Exploring a nanobody interface with protein deglycase

The target is protein deglycase: MAAKRALVILAKGAEEIETVVPTDLLRRAGITVTVAGLTCKGPVTCSRDVVICPDCSLEDAAKQGPYDVIVLPGGNLGAQNLAEVPQLC

The starting nanobody, with residues numbered sequentially along each chain: QVQLVESGGGLVQAGGSLRLSCAASESSLRILFFGWFRQAPGPEREFVATILKSGIFTYYRNSVKGRFTISRDNAKNTVYLQMNNMKPEDTAVYYCAAASGGILLPPGGYDYWGQGTQVTVSS

The two are predicted to dock like this:
């Protein structure tokens, strides 16, 4: 199977399960998965207060394509942050 | 619920430009991203471009990168596709789509679709 690439976009308030489960399953399947922080690469506090450290910023991840799949985890606060103009780190 | 209406399609000469618009009937807090797809004669809708509602992230099909630009106007609930340096292979029906989350590249990741607008590029 040719190497596939996935991007998971992580914002503050995202659902941890919807972030971690796809990342785990895709990596077990041999897919290269980049977890990218919406605004920067620093720690992200998710909807249940789990802190996840992304692999890089979304800006940096956008330079690394192409991607075969791009995942946007849900969550009320994560959805709100994805919809709003981001603040600097 | 959310209705999407495309406009701006038509006939253009190779090398020319067109700007497509996609007006959403309302702003929904649940809509997280928009996409443009196209369908030439054949079975598949082909991904063209996607944008997060915030505008912070855009992603393009490789064959249109550098020629097409997706953008949005929050005040007008409208998404645009600026298509420059158009080629005959860009001829297709173009569809606007929107989604509340999930997966951005396949058409199955989108919940709402417009009815399409024809774009024809003559040589």
């Amino acid at each position: 199977m040719a190497a596939k690439r996935a991007l998971v976009i992580l914002a503050k308030g995202a659902e941890e399960i919807e972030t971690v489960v796809p990342t785990d399953l895709l990596r077990r399947a041999g897919i290269t998965v980049t977890v990218a922080g919406l605004t920067c690469k620093g720690p992200v506090t998710c909807s249940r207060d789990v802190v996840i450290c992304p692999d890089c910023s979304l800006e940096d991840a956008a330079k690394q394509g192409p991607y075969d799949v791009i995942v946007l985890p849900g969550g009320n606060l994560g959805a709100q942050n994805l919809a709003e103009v981001p603040q600097l780190c | 619920q959310v209705q999407l209406v495309e406009s701006g399609g038509g006939l253009v000469q190779a090398g020319g430009s067109l700007r497509l618009s996609c007006a959403a009937s309302e702003s929904s807090l649940r809509i997280l991203f928009f996409g443009w797809f196209r369908q030439a004669p054949g079975p598949e809708r082909e991904f063209v471009a996607t944008i997060l509602k915030s505008g912070i992230f855009t992603y393009y099909r490789n064959s249109v990168k550098g020629r097409f630009t997706i953008s949005r106007d929050n005040a007008k609930n409208t998404v645009y596709l600026q298509m420059n340096n158009m080629k005959p292979e860009d001829t297709a029906v173009y569809y606007c789509a929107a989604a509340s989350g999930g997966i951005l590249l396949p058409p199955g990741g989108y919940d709402y679709w417009g009815q399409g607008t024809q774009v024809t590029v003559s040589s």

All structures and binding effects here are predicted by computation, not measured in experiments.

Problem: What does Leu52Tyr do in the binder's CDR2 loop?

Solution: It is computed to be neutral, so the starting design remains the template, the best design so far on which each round builds. Tyrosine rests against target Leu38, which leucine only grazes. Packing gains elsewhere come with losses, including binder Ile56's contacts and binder Ser54's hydrogen bond to the target Leu82 backbone.

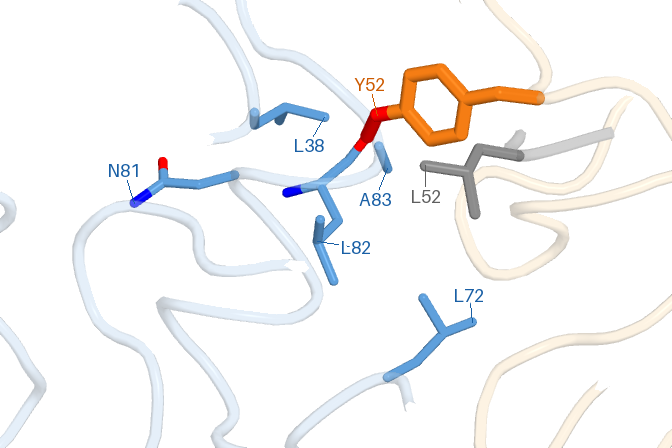
Leu52Tyr near target Leu38, Leu72 and Leu82, with the old side chain gray, the new one orange and target residues blue. Throughout, dashed lines are the polar contacts of just the one model drawn; the text follows the consensus of the predictions, so the two can differ.

Problem: How does Leu105Phe in CDR3 fare?

Solution: The mutation is computed to be unfavorable. The ring keeps leucine's contacts with target Asp68, Val69 and Ile70 and adds Tyr67. However, binder Leu104 loses target Leu72 and binder Ile56 loses target Pro86, suggesting that the added bulk disturbs other packing.

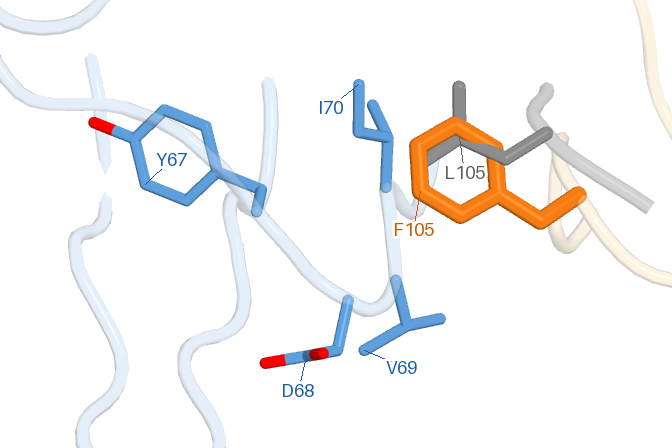
Leu105Phe beside target Tyr67, Asp68, Val69 and Ile70.

Problem: What follows from Lys53Leu, which removes a positive charge from CDR2?

Solution: The computed effect is negligible. Neither side chain contacts the target consistently, and losses elsewhere, including binder Ser54's hydrogen bond, carry no evident cost.

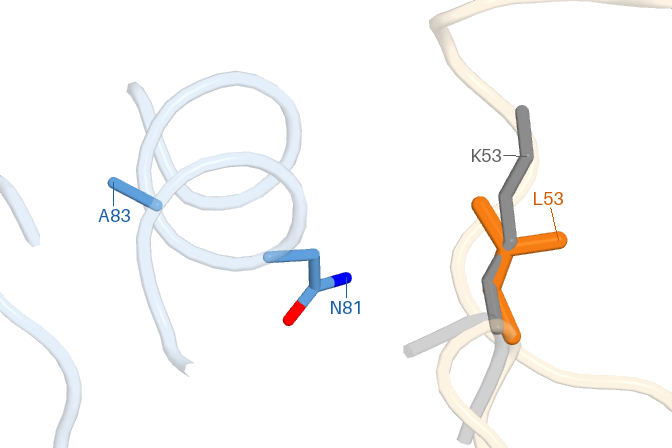
Lys53Leu with target Asn81 and Ala83.

Problem: What happens when Gly101Ala adds a methyl group to CDR3?

Solution: This is computed to be favorable and becomes the template. Glycine brushes target Leu72, while alanine also lightly reaches Pro73 and Gly74. Binder Leu32 trades target Ala79 for Gln80, and binder Ser54 loses its hydrogen bond. These contacts hardly explain the gain; alanine may stiffen the loop.

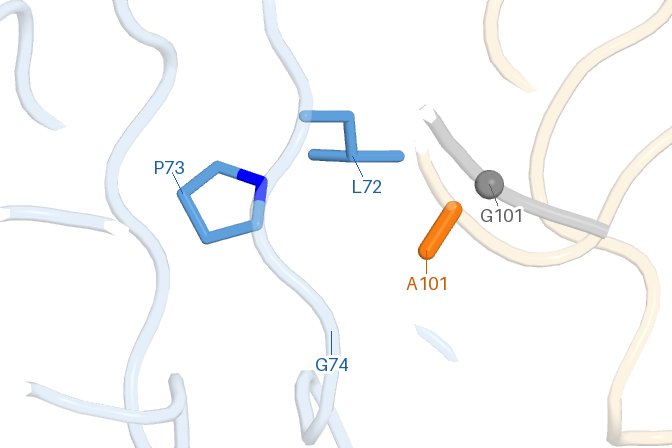
Gly101Ala beside target Leu72, Pro73 and Gly74.

Problem: How does CDR3 respond to Leu105Tyr?

Solution: The change is computed to be unfavorable. Leucine sits against target Ile70, whereas tyrosine only skims Asp68 and Val69. Binder Tyr59 also loses target Ile70. Together with the phenylalanine result, this suggests that aromatic rings fit poorly here.

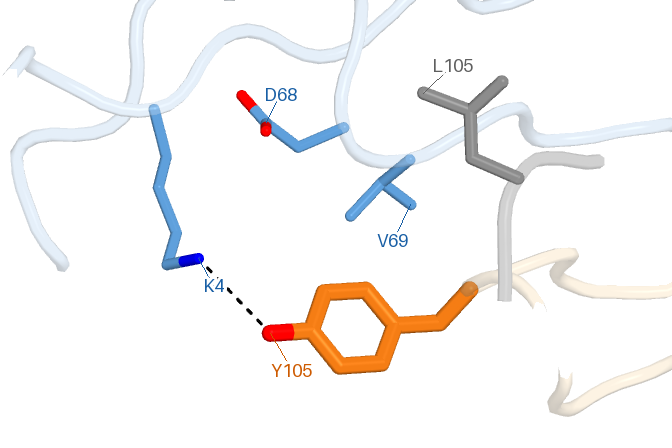
Leu105Tyr near target Lys4, Asp68 and Val69, with the old binder overlaid on the new pose.

Problem: What comes of shortening a CDR2 side chain with Ile56Ala?

Solution: It is computed to be neutral, and isoleucine stays. Packing against target Leu38 dwindles to light contact with Leu38 and Leu58, so this hydrophobic bulk seems dispensable.

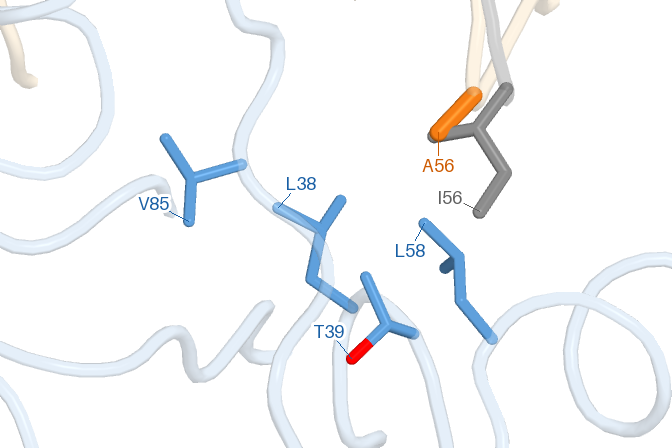
Ile56Ala near target Leu38 and Leu58.

Problem: What do Arg30His in CDR1 and Leu52Ser and Tyr59Phe in CDR2 do together?

Solution: They are computed to be strongly unfavorable, and the binder shifts. Position 30 has no stable contact either way, while serine loses leucine's light hydrophobic contacts. Lacking a hydroxyl, phenylalanine keeps target Ile70 but loses the hydrogen bond to the Tyr67 backbone. That loss may matter, though no mutation is isolated.

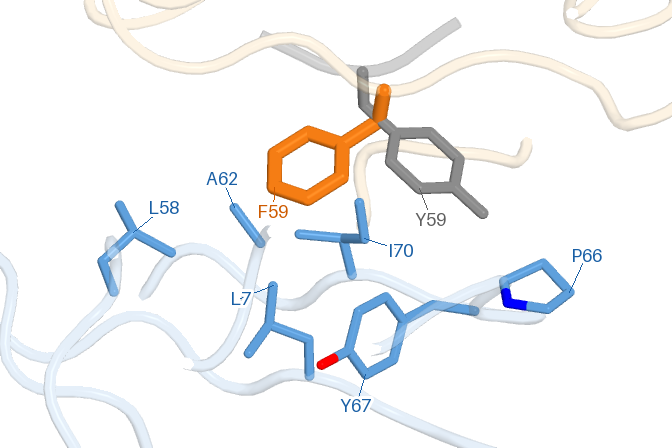
Tyr59Phe among target Leu7, Ala62, Tyr67 and Ile70.

Problem: What about Leu29Glu in CDR1, Leu52Ser in CDR2 and Ile103Phe in CDR3?

Solution: The combination is computed to be strongly unfavorable. In the template, Leu29 has no lasting contact, while Leu52 and Ile103 lightly touch hydrophobic target residues. The variant cannot be placed reliably, so contacts cannot reveal the cause.

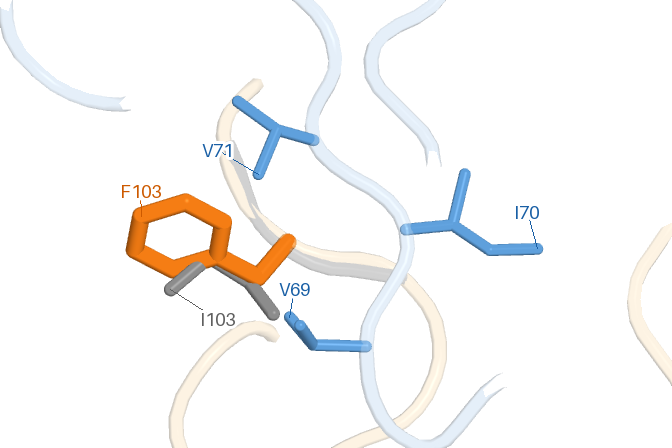
Ile103Phe with target Val69, Ile70 and Val71.

Problem: What is the effect of Phe57Ile in CDR2?

Solution: This mutation alone is computed to be strongly unfavorable. Phenylalanine spans target Leu7, Ile9, Leu58, Ala62 and Ile70. Isoleucine retains only Ile9 and Leu58, and the binder moves. This hydrophobic patch apparently needs the ring's reach and shape.

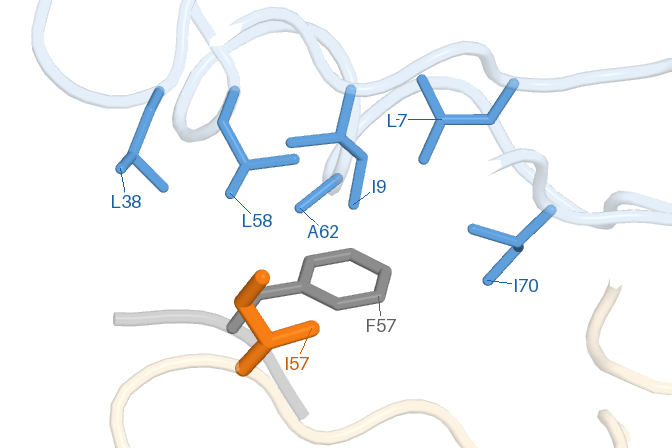
Phe57Ile among target Leu7, Ile9, Leu58, Ala62 and Ile70.

Problem: How does Phe57Ile fare alongside Leu29Ser in CDR1 and Ile103Tyr in CDR3?

Solution: The set is computed to be strongly unfavorable, again with a shifted pose. Binder Tyr103 leans on target Val69 and Val71, and position 29 still lacks stable contact. Binder Ile57 shows the same reduced packing as before, plausibly the main cost.

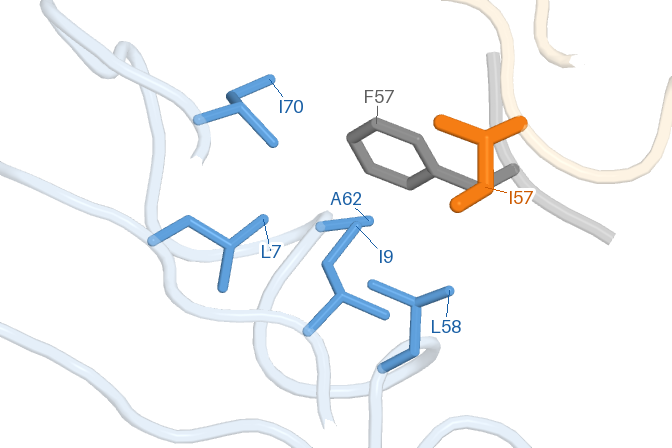
Phe57Ile with target Leu7, Ile9, Leu58 and Ile70.

Problem: What does moving a side-chain branch with Ile103Leu do in CDR3?

Solution: It is computed to be favorable and joins the template. Glancing contacts become packing against target Val71, and binder Leu105 gains target Asp68 and Val69. Branching farther from the backbone may help the loop settle along this target strand.

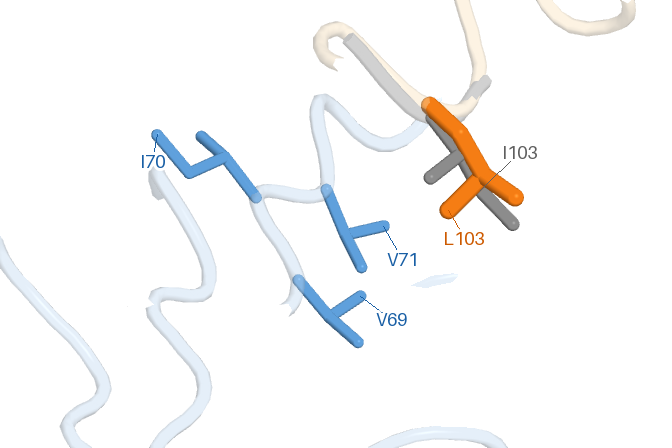
Ile103Leu beside target Val69, Ile70 and Val71.

Problem: What happens with Ile31Arg in CDR1 plus Phe57Trp and Tyr59Trp in CDR2?

Solution: Together they are computed to be strongly unfavorable, with no trustworthy placement. Binder Ile31 only grazes target Gln80 in the template, whereas Phe57 and Tyr59 are well packed. Tryptophans might crowd those sites, but the new charge could also contribute.

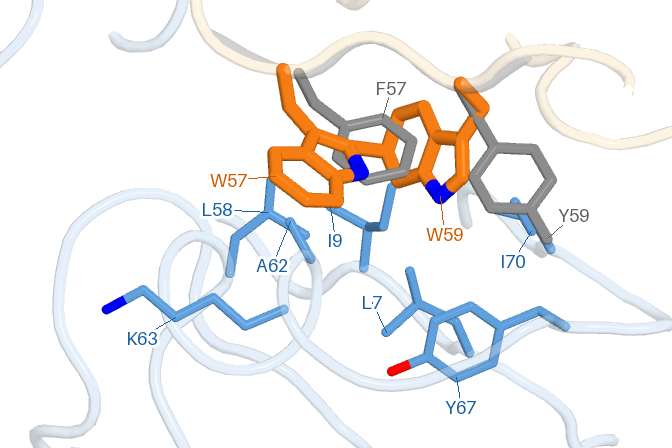
Phe57Trp and Tyr59Trp overlaid on the earlier pose, near target Leu7, Leu58, Tyr67 and Ile70.

Problem: How does Ser54Asn in CDR2 compare?

Solution: It is computed to make little difference and is not kept. Serine's packing against target Ala83 gives way to faint contacts with Leu38, Leu82 and Glu84, while binder Ile56 gains target Leu58, perhaps an even trade.

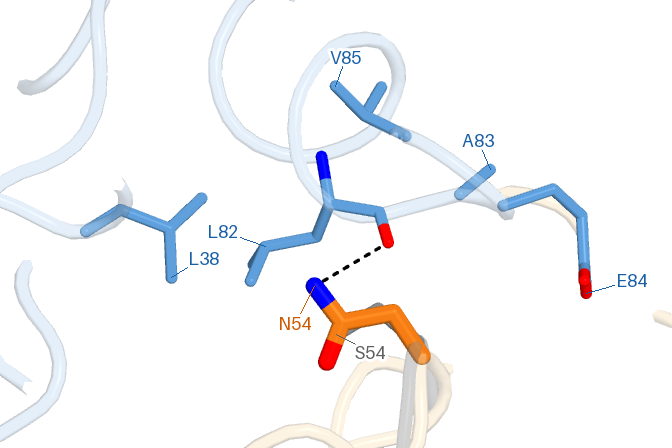
Ser54Asn near target Leu38, Leu82, Ala83 and Glu84.

Problem: What results from Ile31Leu in CDR1, Tyr59Ile in CDR2 and Leu105Arg in CDR3?

Solution: The variant is computed to be strongly unfavorable, and its position is uncertain. Isoleucine cannot reproduce tyrosine's hydrogen bond to target Tyr67, and arginine brings charge where leucine meets target Asp68, Val69 and Ile70. Either could contribute.

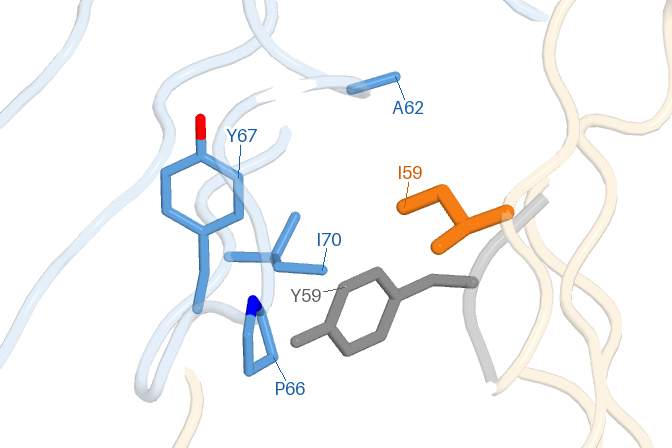
Tyr59Ile with target Ala62, Pro66, Tyr67 and Ile70.

Problem: What does Ser100Asn change in CDR3?

Solution: The computed outcome is about level, so serine stays. Both polar residues merely brush target Leu72, and binder Leu32 loses its packing there without apparent penalty.

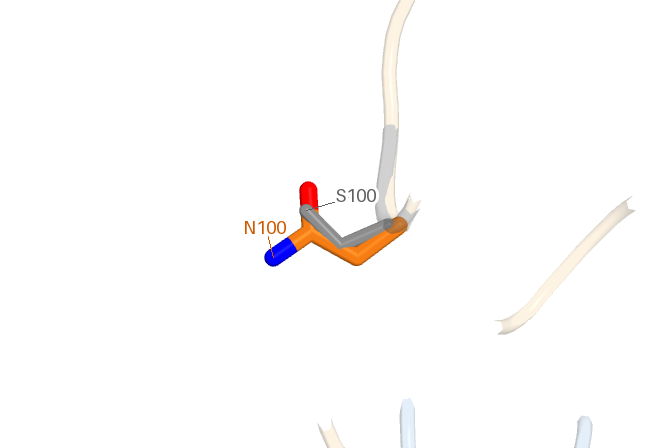
Ser100Asn, with no target residue near enough to draw.

Problem: How do Ser28Thr and Leu29Ser in CDR1 combine with Leu103Asn in CDR3?

Solution: They are computed to be neutral, leaving the template unchanged. Binder positions 28 and 29 lose touch with target Gln80, including a hydrogen bond. Asparagine replaces packing against target Val71 with a hydrogen bond to the Ile70 backbone, which may compensate.

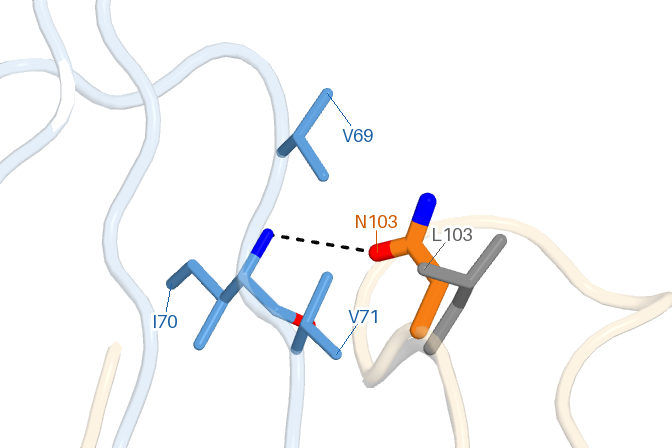
Leu103Asn beside target Val69, Ile70 and Val71.

Problem: What about Arg30Gly in CDR1, Lys53Arg in CDR2 and Leu105Gly in CDR3?

Solution: This trio is computed to be strongly unfavorable and yields no dependable pose. In the template, Arg30's backbone hydrogen-bonds to target Gln80, Lys53 makes only faint contacts, and Leu105 lies along target Asp68 to Ile70. The glycines may loosen the loops as well as removing leucine's packing.

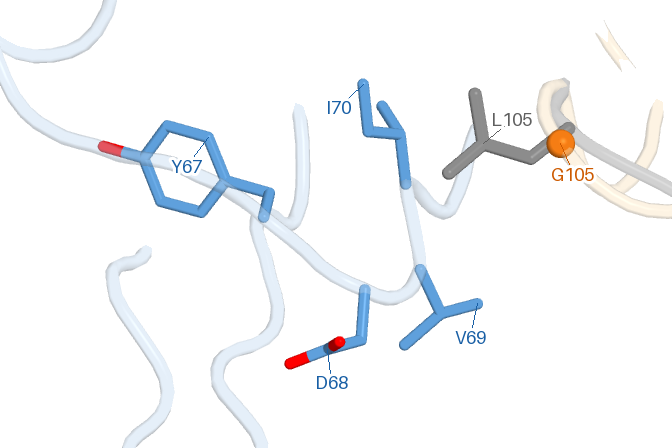
Leu105Gly with target Tyr67, Asp68, Val69 and Ile70.

Problem: What do Leu32Ala in CDR1 and Lys53Arg and Ser54Asn in CDR2 produce?

Solution: The combination is computed to be favorable and becomes the template. Alanine gives up packing against target Leu72 and Gln80, while arginine settles against Ala79 and Leu82. Binder Asn54 packs against target Leu82 and forms a backbone-to-backbone hydrogen bond with it, and binder Leu52 and Ile56 gain contacts too. Since Ser54Asn alone is neutral, the mutations may cooperate, but none can be credited individually.

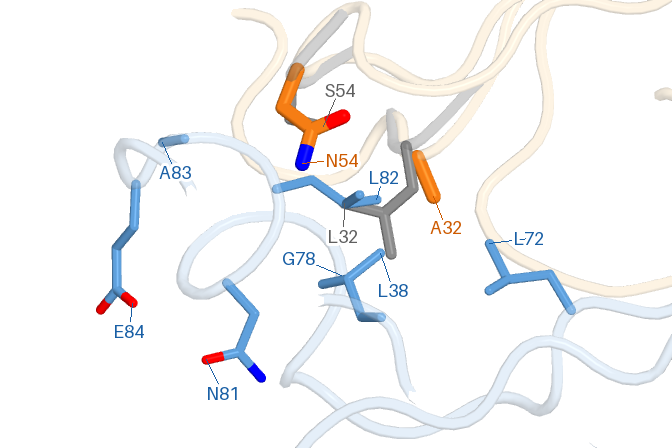
Ser54Asn and Leu32Ala near target Leu72, Gly78, Leu82 and Ala83.

Problem: How do Phe33Tyr in CDR1, Tyr59Ile in CDR2 and Leu104Phe in CDR3 fare?

Solution: They are computed to be strongly unfavorable, with no reliable bound arrangement. In the template, Phe33 contacts target Leu72, Tyr59 hydrogen-bonds to target Tyr67, and Leu104 lies against target Ile70. Added bulk or the missing hydrogen bond could be responsible.

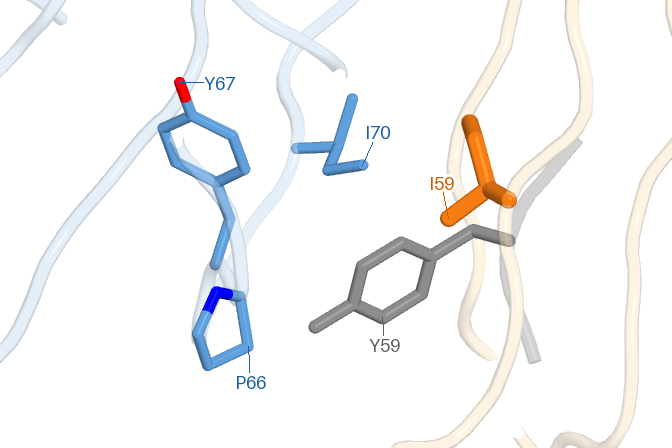
Tyr59Ile near target Pro66, Tyr67 and Ile70.

The best design carries Leu32Ala, Lys53Arg, Ser54Asn, Gly101Ala and Ile103Leu. It is computed to be far more favorable than the start, with a confidently predicted interface.

Its sequence is: QVQLVESGGGLVQAGGSLRLSCAASESSLRIAFFGWFRQAPGPEREFVATILRNGIFTYYRNSVKGRFTISRDNAKNTVYLQMNNMKPEDTAVYYCAAASAGLLLPPGGYDYWGQGTQVTVSS

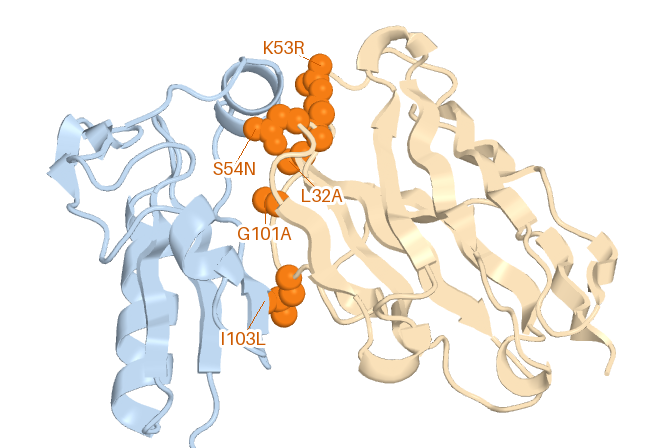
The final complex, with the target pale blue, the binder pale orange and mutated side chains as orange spheres.

For this target, the predictions favor hydrophobic packing combined with hydrogen bonds to its backbone. Binder Phe57 covers the patch around target Leu7, Ile9 and Leu58, and binder Tyr59 supplies a ring and hydroxyl for target Tyr67. The backbones of binder Gly102 and Leu104 pair with target Leu72 and Ile70, supported by a small alanine at 101 and leucines at 103 and 105. Binder Phe33 also meets target Leu72. Around target Leu82, the favored binder combination is Ala32, Arg53 and Asn54, alongside Leu52.

Binder positions 56 and 100 appear more forgiving. The predictions argue against isoleucine at 57 and aromatic rings at 105. Replacing binder Tyr59, or putting glycine or arginine at 105, also looks risky, although that evidence comes only from combined mutations.